Designing a nanobody against an ABM domain-containing protein

Target, an ABM domain-containing protein from Ktedonobacterales: MNITKVQYTVRAEYAAQNKANIDRVVSELRALQRTDLQYSVFVQDDGKTFIHLPRFASKEAEEVFSSLESFKTFVSELQASQPEVPPQAVHLSIVASTNDMLS

Starting nanobody: QVQLVESGGGLVQAGGSLRLSCAASGSTPGLGVMGWYRQAPGKQREVVATSDSGGTTDYADSVKGRFTISRDNDKNTVDLQMNNLKPEDTADYYCRATFRVGEAFRLIYWGQGTQVTVSS

Folding the sequences together gives this model.
Amino acid sequence: MNITKVQYTVRAEYAAQNKANIDRVVSELRALQRTDLQYSVFVQDDGKTFIHLPRFASKEAEEVFSSLESFKTFVSELQASQPEVPPQAVHLSIVASTNDMLS
Amino acid sequence: QVQLVESGGGLVQAGGSLRLSCAASGSTPGLGVMGWYRQAPGKQREVVATSDSGGTTDYADSVKGRFTISRDNDKNTVDLQMNNLKPEDTADYYCRATFRVGEAFRLIYWGQGTQVTVSS
Repeated sequence: MNITKVQYTVRAEYAAQNKANIDRVVSELRALQRTDLQYSVFVQDDGKTFIHLPRFASKEAEEVFSSLESFKTFVSELQASQPEVPPQAVHLSIVASTNDMLS
Repeated sequence: QVQLVESGGGLVQAGGSLRLSCAASGSTPGLGVMGWYRQAPGKQREVVATSDSGGTTDYADSVKGRFTISRDNDKNTVDLQMNNLKPEDTADYYCRATFRVGEAFRLIYWGQGTQVTVSS
């Protein structure tokens, strides 16, 4: 089970749009009714530093996510907004979880 | 946004040749692996050939020696030269490209597909 943390800092005036775009991604994912992926996005207290934690149980689930039109729009518009700190990824392994979060 | 446009499909006799072409349009910094996939009726989509931006290629066993993938990084095109075609090569052929934004986001684009029919 692999998790990649993605963190970036948007310009303050883009933060509301970034949240709206993320909501669209989450809505599209929910409509798929899949049990082999989880996706959580957080914002820090500054209101503009975002952390994405996608979790995929398979390569196929990851490819479904990477193909979403809403995700492509999110990425394209984030690029165009010229973030203050560009997206950086850190690969993570799960140490423990209290949830049956994927098999 | 990136769009992939395929061309070059059609009807061909067994033993013949076709060349498929795929062009990526739009802003393409971060364009990564490009490749060709195919799907025959009633079968799952399968990889045919891929090329990364550095020129490393890979082929399905069923097409090695007959198909050649070539890539032009200046034009953002990937072509598939298909020689010695067989009826079992009949399928819809799809261009696929990966695209990286920064070091973090990975996107997958698919073309609309082009039909290849190989008559015996």

The site spans the target's helical residues from E62 to Q79, strand residues V6, Y8, Q88 and A89, and loop prolines P83, P86 and P87. The binder, numbered sequentially along its chain, initially engages it mainly through CDR3, including a salt bridge from R96 to target E63. All structures and outcomes here are computed predictions, and none comes from an assay. Each trial alters the binder in the best design so far and is compared with that design.

Q: What does P29Y/F99L, in CDR1 and CDR3 respectively, do to the starting design?

A: The modelled interface improves, and both changes are kept. Neither position holds a steady target contact before or after, although binder framework residue Q1 gains a hydrogen bond to target S76. The effect may be indirect, and neither change can be credited alone.

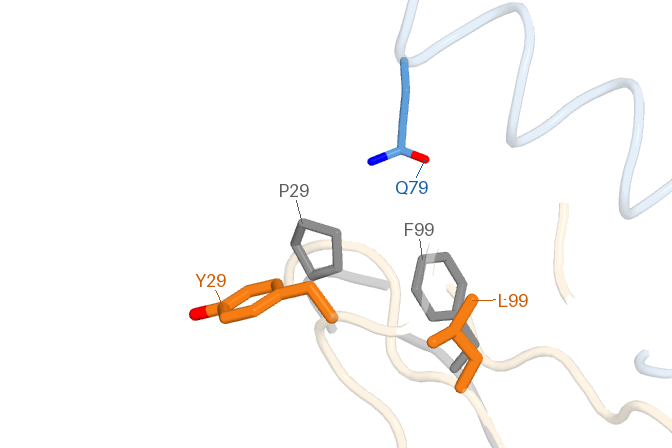
P29Y/F99L near target Q79, with old side chains gray, new ones orange and target residues blue. In every panel, a dashed line is a polar contact in that particular model; only those that persist from model to model count as bonds in the text.

Q: How does E103G in CDR3 fare?

A: It is strongly disfavored by the calculation. The glutamate only grazes target A89, but with glycine the binder adopts another pose, brushing target T4, V6, P54, F65 and F71. Glycine's flexibility may unsettle the loop.

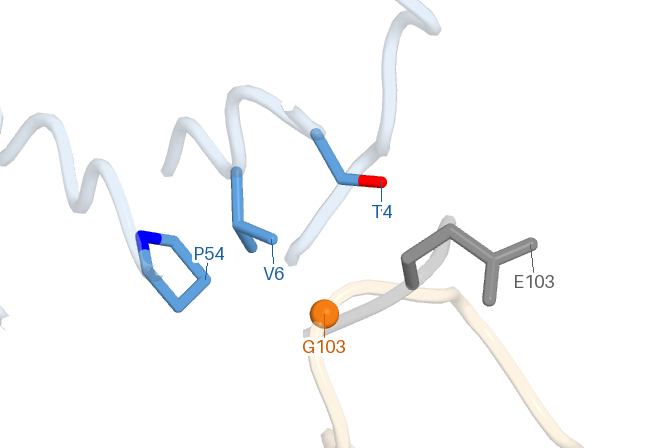
E103G with target T4, V6 and P54, the old binder overlaid on the new pose.

Q: What happens with G102W in CDR3?

A: It is predicted to boost binding and is carried forward. Glycine makes no lasting contact, whereas tryptophan lies against target L78, Q79, P83, P86 and P87. Its broad ring probably suits this proline-rich surface, outweighing the lost contacts of binder Q1 with target S76 and binder A104 with target Q88.

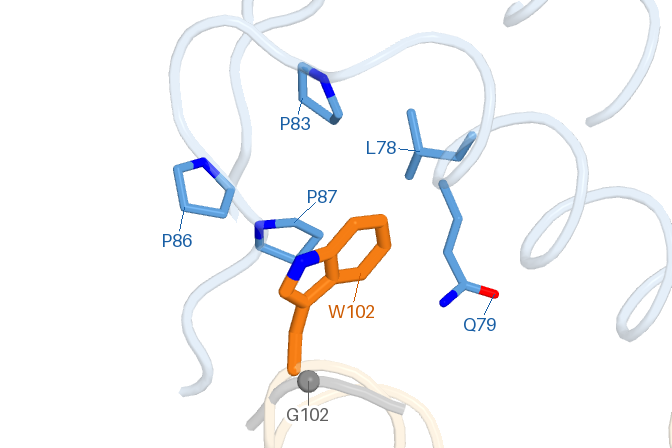
G102W with target L78, Q79, P83, P86 and P87.

Q: What is the effect of T56I in CDR2?

A: It is predicted to be neutral and is not kept. Neither side chain steadily touches the target, so the added hydrophobicity apparently finds no use.

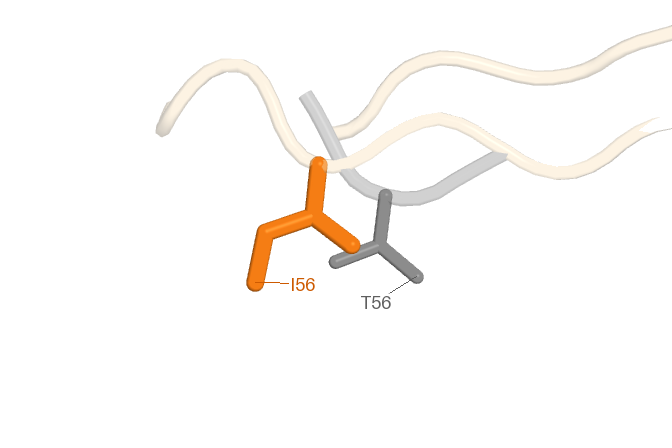
T56I, with no target residue close enough to draw.

Q: How does L107F/I108T in CDR3 perform?

A: The modelled interface deteriorates sharply, and the pose changes. Binder L107 rests on target F71, K72 and V75, while I108 packs against target E63 and S66 and forms backbone hydrogen bonds to S66 and K72. Afterwards, the phenylalanine sits on target Q79 and the prolines, and the threonine's backbone bonds to Q79. Either change could be responsible.

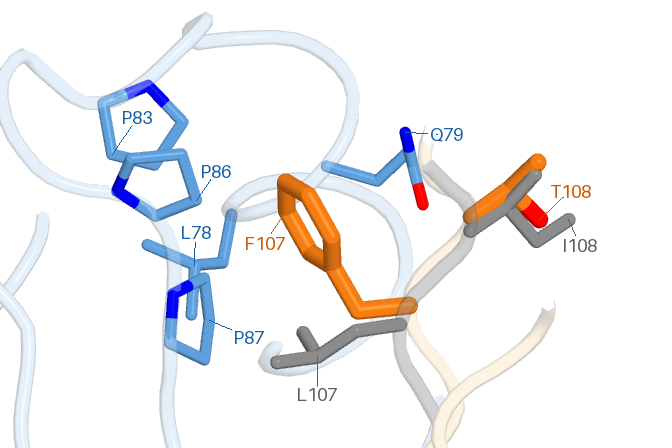
L107F/I108T with target L78, Q79, P83, P86 and P87, the old binder overlaid on the new pose.

Q: What does Y29F in CDR1 do?

A: The prediction is essentially unchanged, and tyrosine stays. In the best design so far, binder Y29 hydrogen-bonds to target Q79. Phenylalanine lacks the hydroxyl and makes no steady contact, so that bond seems to add little here.

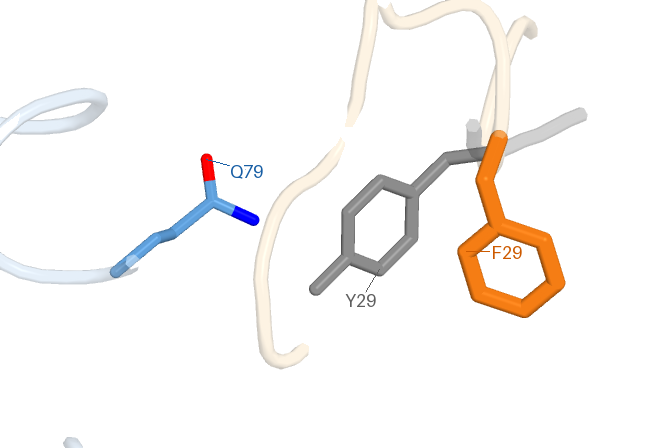
Y29F beside target Q79.

Q: How does the interface respond to V101T in CDR3?

A: The change is predicted to diminish binding. Threonine touches target V75 and Q79 just as valine does, but binder F105 loses contact with target L78. Replacing a methyl with a hydroxyl may be costly beside the nonpolar V75.

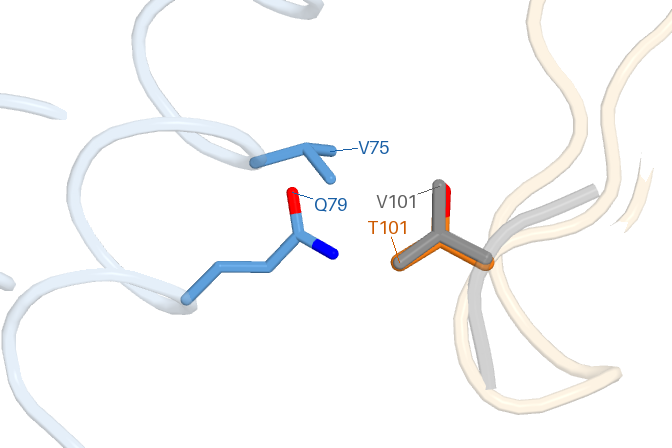
V101T with target V75 and Q79.

Q: What comes of I108H in CDR3?

A: It is predicted to be strongly deleterious. Histidine retains isoleucine's packing and backbone bonds and even adds a hydrogen bond to target E62, so the contacts do not explain the result. An extra hydrogen bond need not mean a better design.

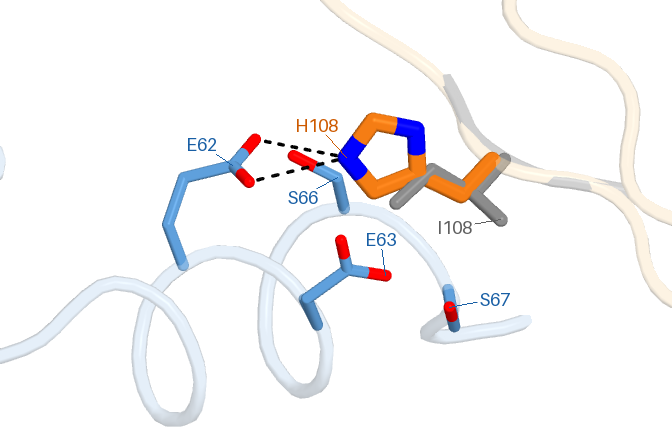
I108H with target E62, E63, S66 and S67.

Q: How does W102Q in CDR3 compare?

A: The calculation disfavors it. Of the target patch that tryptophan covers, glutamine reaches only P87. A narrow, polar side chain is probably a poor substitute for the ring.

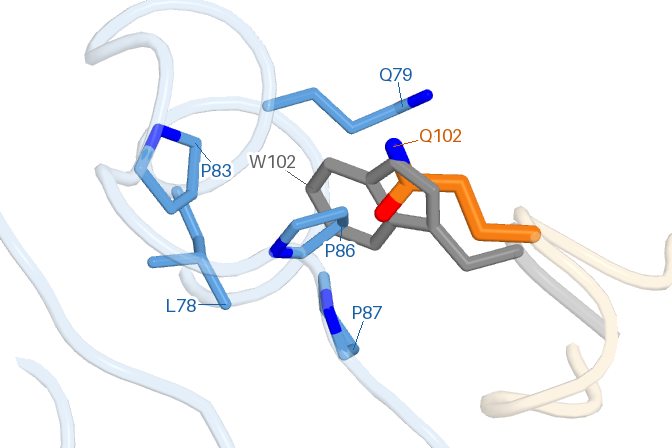
W102Q with target L78, Q79, P83, P86 and P87.

Q: What about W102I?

A: Predicted binding falls steeply. Isoleucine keeps target L78, Q79 and P87 but misses P83 and P86, while binder A104 picks up target A89. It fares worse than glutamine despite touching more, so hydrophobicity alone seems insufficient; its branched shape may fit the loop poorly.

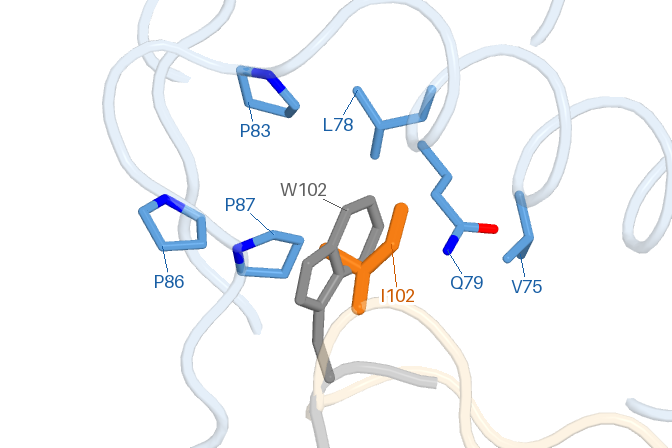
W102I with target V75, L78, Q79, P83, P86 and P87.

Q: What follows from F105L in CDR3?

A: The modelled interface deteriorates greatly. Phenylalanine nestles among target V6, Y8, F71, F74, V75, L78 and P87. Leucine holds only V75, and binder A104 also loses target V6. The smaller side chain probably underfills this hydrophobic pocket.

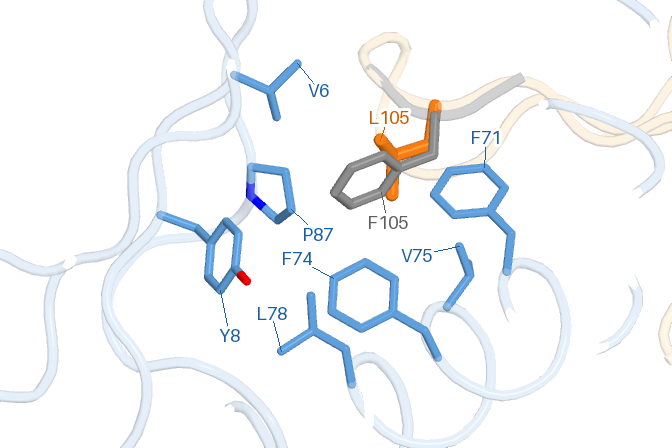
F105L with target V6, Y8, F71, F74, V75, L78 and P87.

Q: How does W102K fare?

A: Lysine is predicted to be deleterious. It retains only target Q79, giving up tryptophan's contacts with L78 and the prolines. This uncharged patch offers no obvious partner for a positive charge.

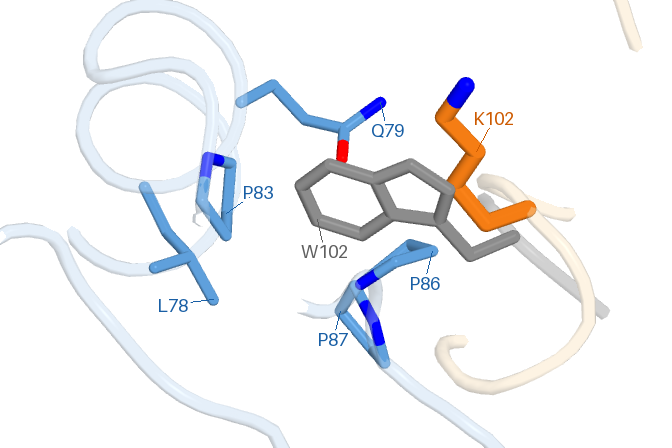
W102K with target L78, Q79, P83, P86 and P87.

Q: What does the pair W102N/F105M do?

A: Together they are predicted to diminish binding. Asparagine touches only target P87, and methionine keeps target F74, V75 and P87 but loses the rest of the pocket. Both cover less than the rings they replace, though their separate costs are unknown.

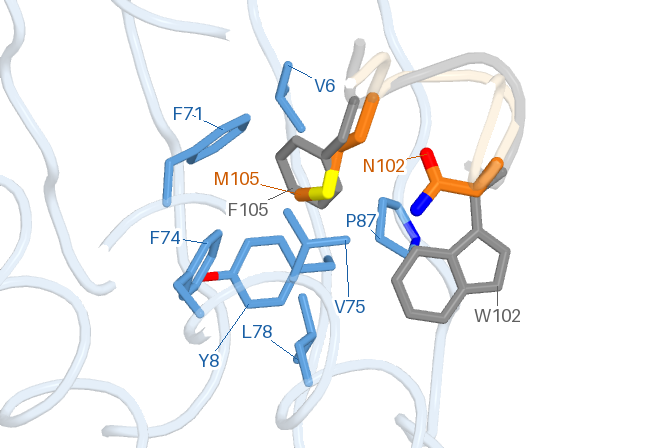
W102N/F105M with target V6, Y8, F71, F74, V75, L78 and P87.

Q: What is the effect of Y109A in CDR3?

A: The calculation disfavors it heavily. Tyrosine lies against target K72, which alanine scarcely reaches. An aromatic ring can cover lysine's long carbon chain, and that support may matter more than such a limited contact suggests.

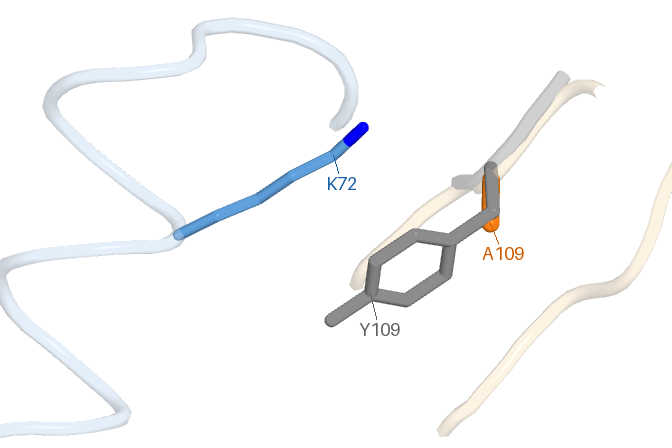
Y109A beside target K72.

Q: How does L107F/Y109S in CDR3 perform?

A: Predicted binding drops sharply, and the binder shifts pose. Position 107 leaves target F71, K72 and V75 for L78, Q79 and the prolines, while serine loses tyrosine's hold on K72. Both trials containing L107F move the binder, hinting that the ring fits badly there, but it is never tested alone.

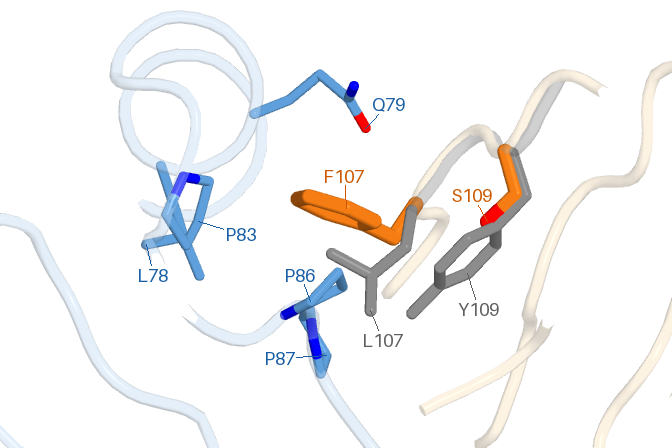
L107F/Y109S with target L78, Q79, P83, P86 and P87, the old binder overlaid on the new pose.

Q: What happens with L99F, which restores the original CDR3 residue?

A: It is predicted to be beneficial and is kept. Neither residue steadily contacts the target, but binder Y29 now packs against target Q79 while binder V101 lets go of it. Phenylalanine may help position the loops. The first trial's gain may therefore have come from P29Y, although that design lacked W102.

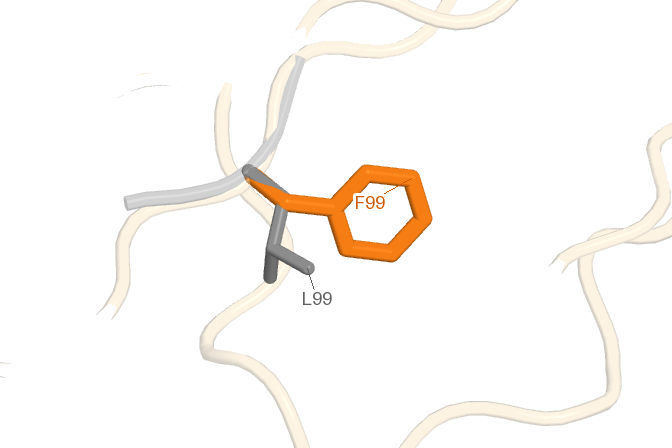
L99F, with no target residue close enough to draw.

Q: What does Y29F do with F99 in place?

A: The modelled interface deteriorates, so tyrosine stays. Phenylalanine loses the packing on target Q79, which binder V101 touches again. Since the same change is neutral alongside L99, the hydroxyl's value seems to depend on the surrounding loops.

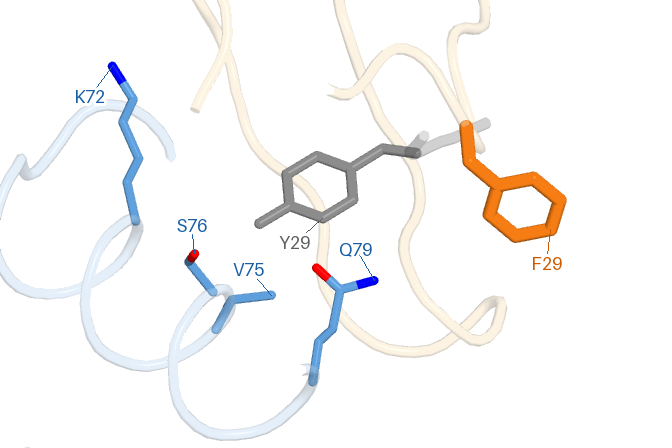
Y29F with target K72, V75, S76 and Q79.

The best design overall carries P29Y/G102W. The calculation strongly favors it over the start and models its interface with confidence.

Final nanobody: QVQLVESGGGLVQAGGSLRLSCAASGSTYGLGVMGWYRQAPGKQREVVATSDSGGTTDYADSVKGRFTISRDNDKNTVDLQMNNLKPEDTADYYCRATFRVWEAFRLIYWGQGTQVTVSS

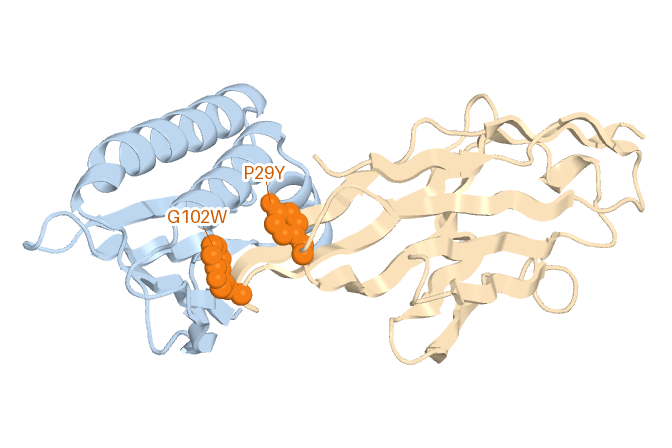
The final complex, with the target pale blue, the binder pale orange and side chains that differ from the start as orange spheres.

Against this target, the predictions favor large aromatic side chains on CDR3: binder F105 in the hydrophobic pocket formed by target V6, F71, F74, V75, L78 and P87, and binder W102 across target L78, Q79 and the prolines. Along the helical surface, they favor nonpolar binder V101 and L107 against target V75, binder Y109 against target K72, and binder I108, whose backbone bonds to target S66 and K72. Binder R96 forms a salt bridge with target E63, and binder R106 with E62 and E63, though neither arginine is varied. Tyrosine at binder position 29, resting on target Q79, is preferred alongside F99.

The predictions argue against smaller or polar replacements for the binder's rings at 102, 105 and 109, threonine at 101, histidine at 108, glycine at 103 and, less certainly, phenylalanine at 107. Binder residues with little direct contact, such as F99 and E103, still deserve care, probably because they shape the loop that carries the interface.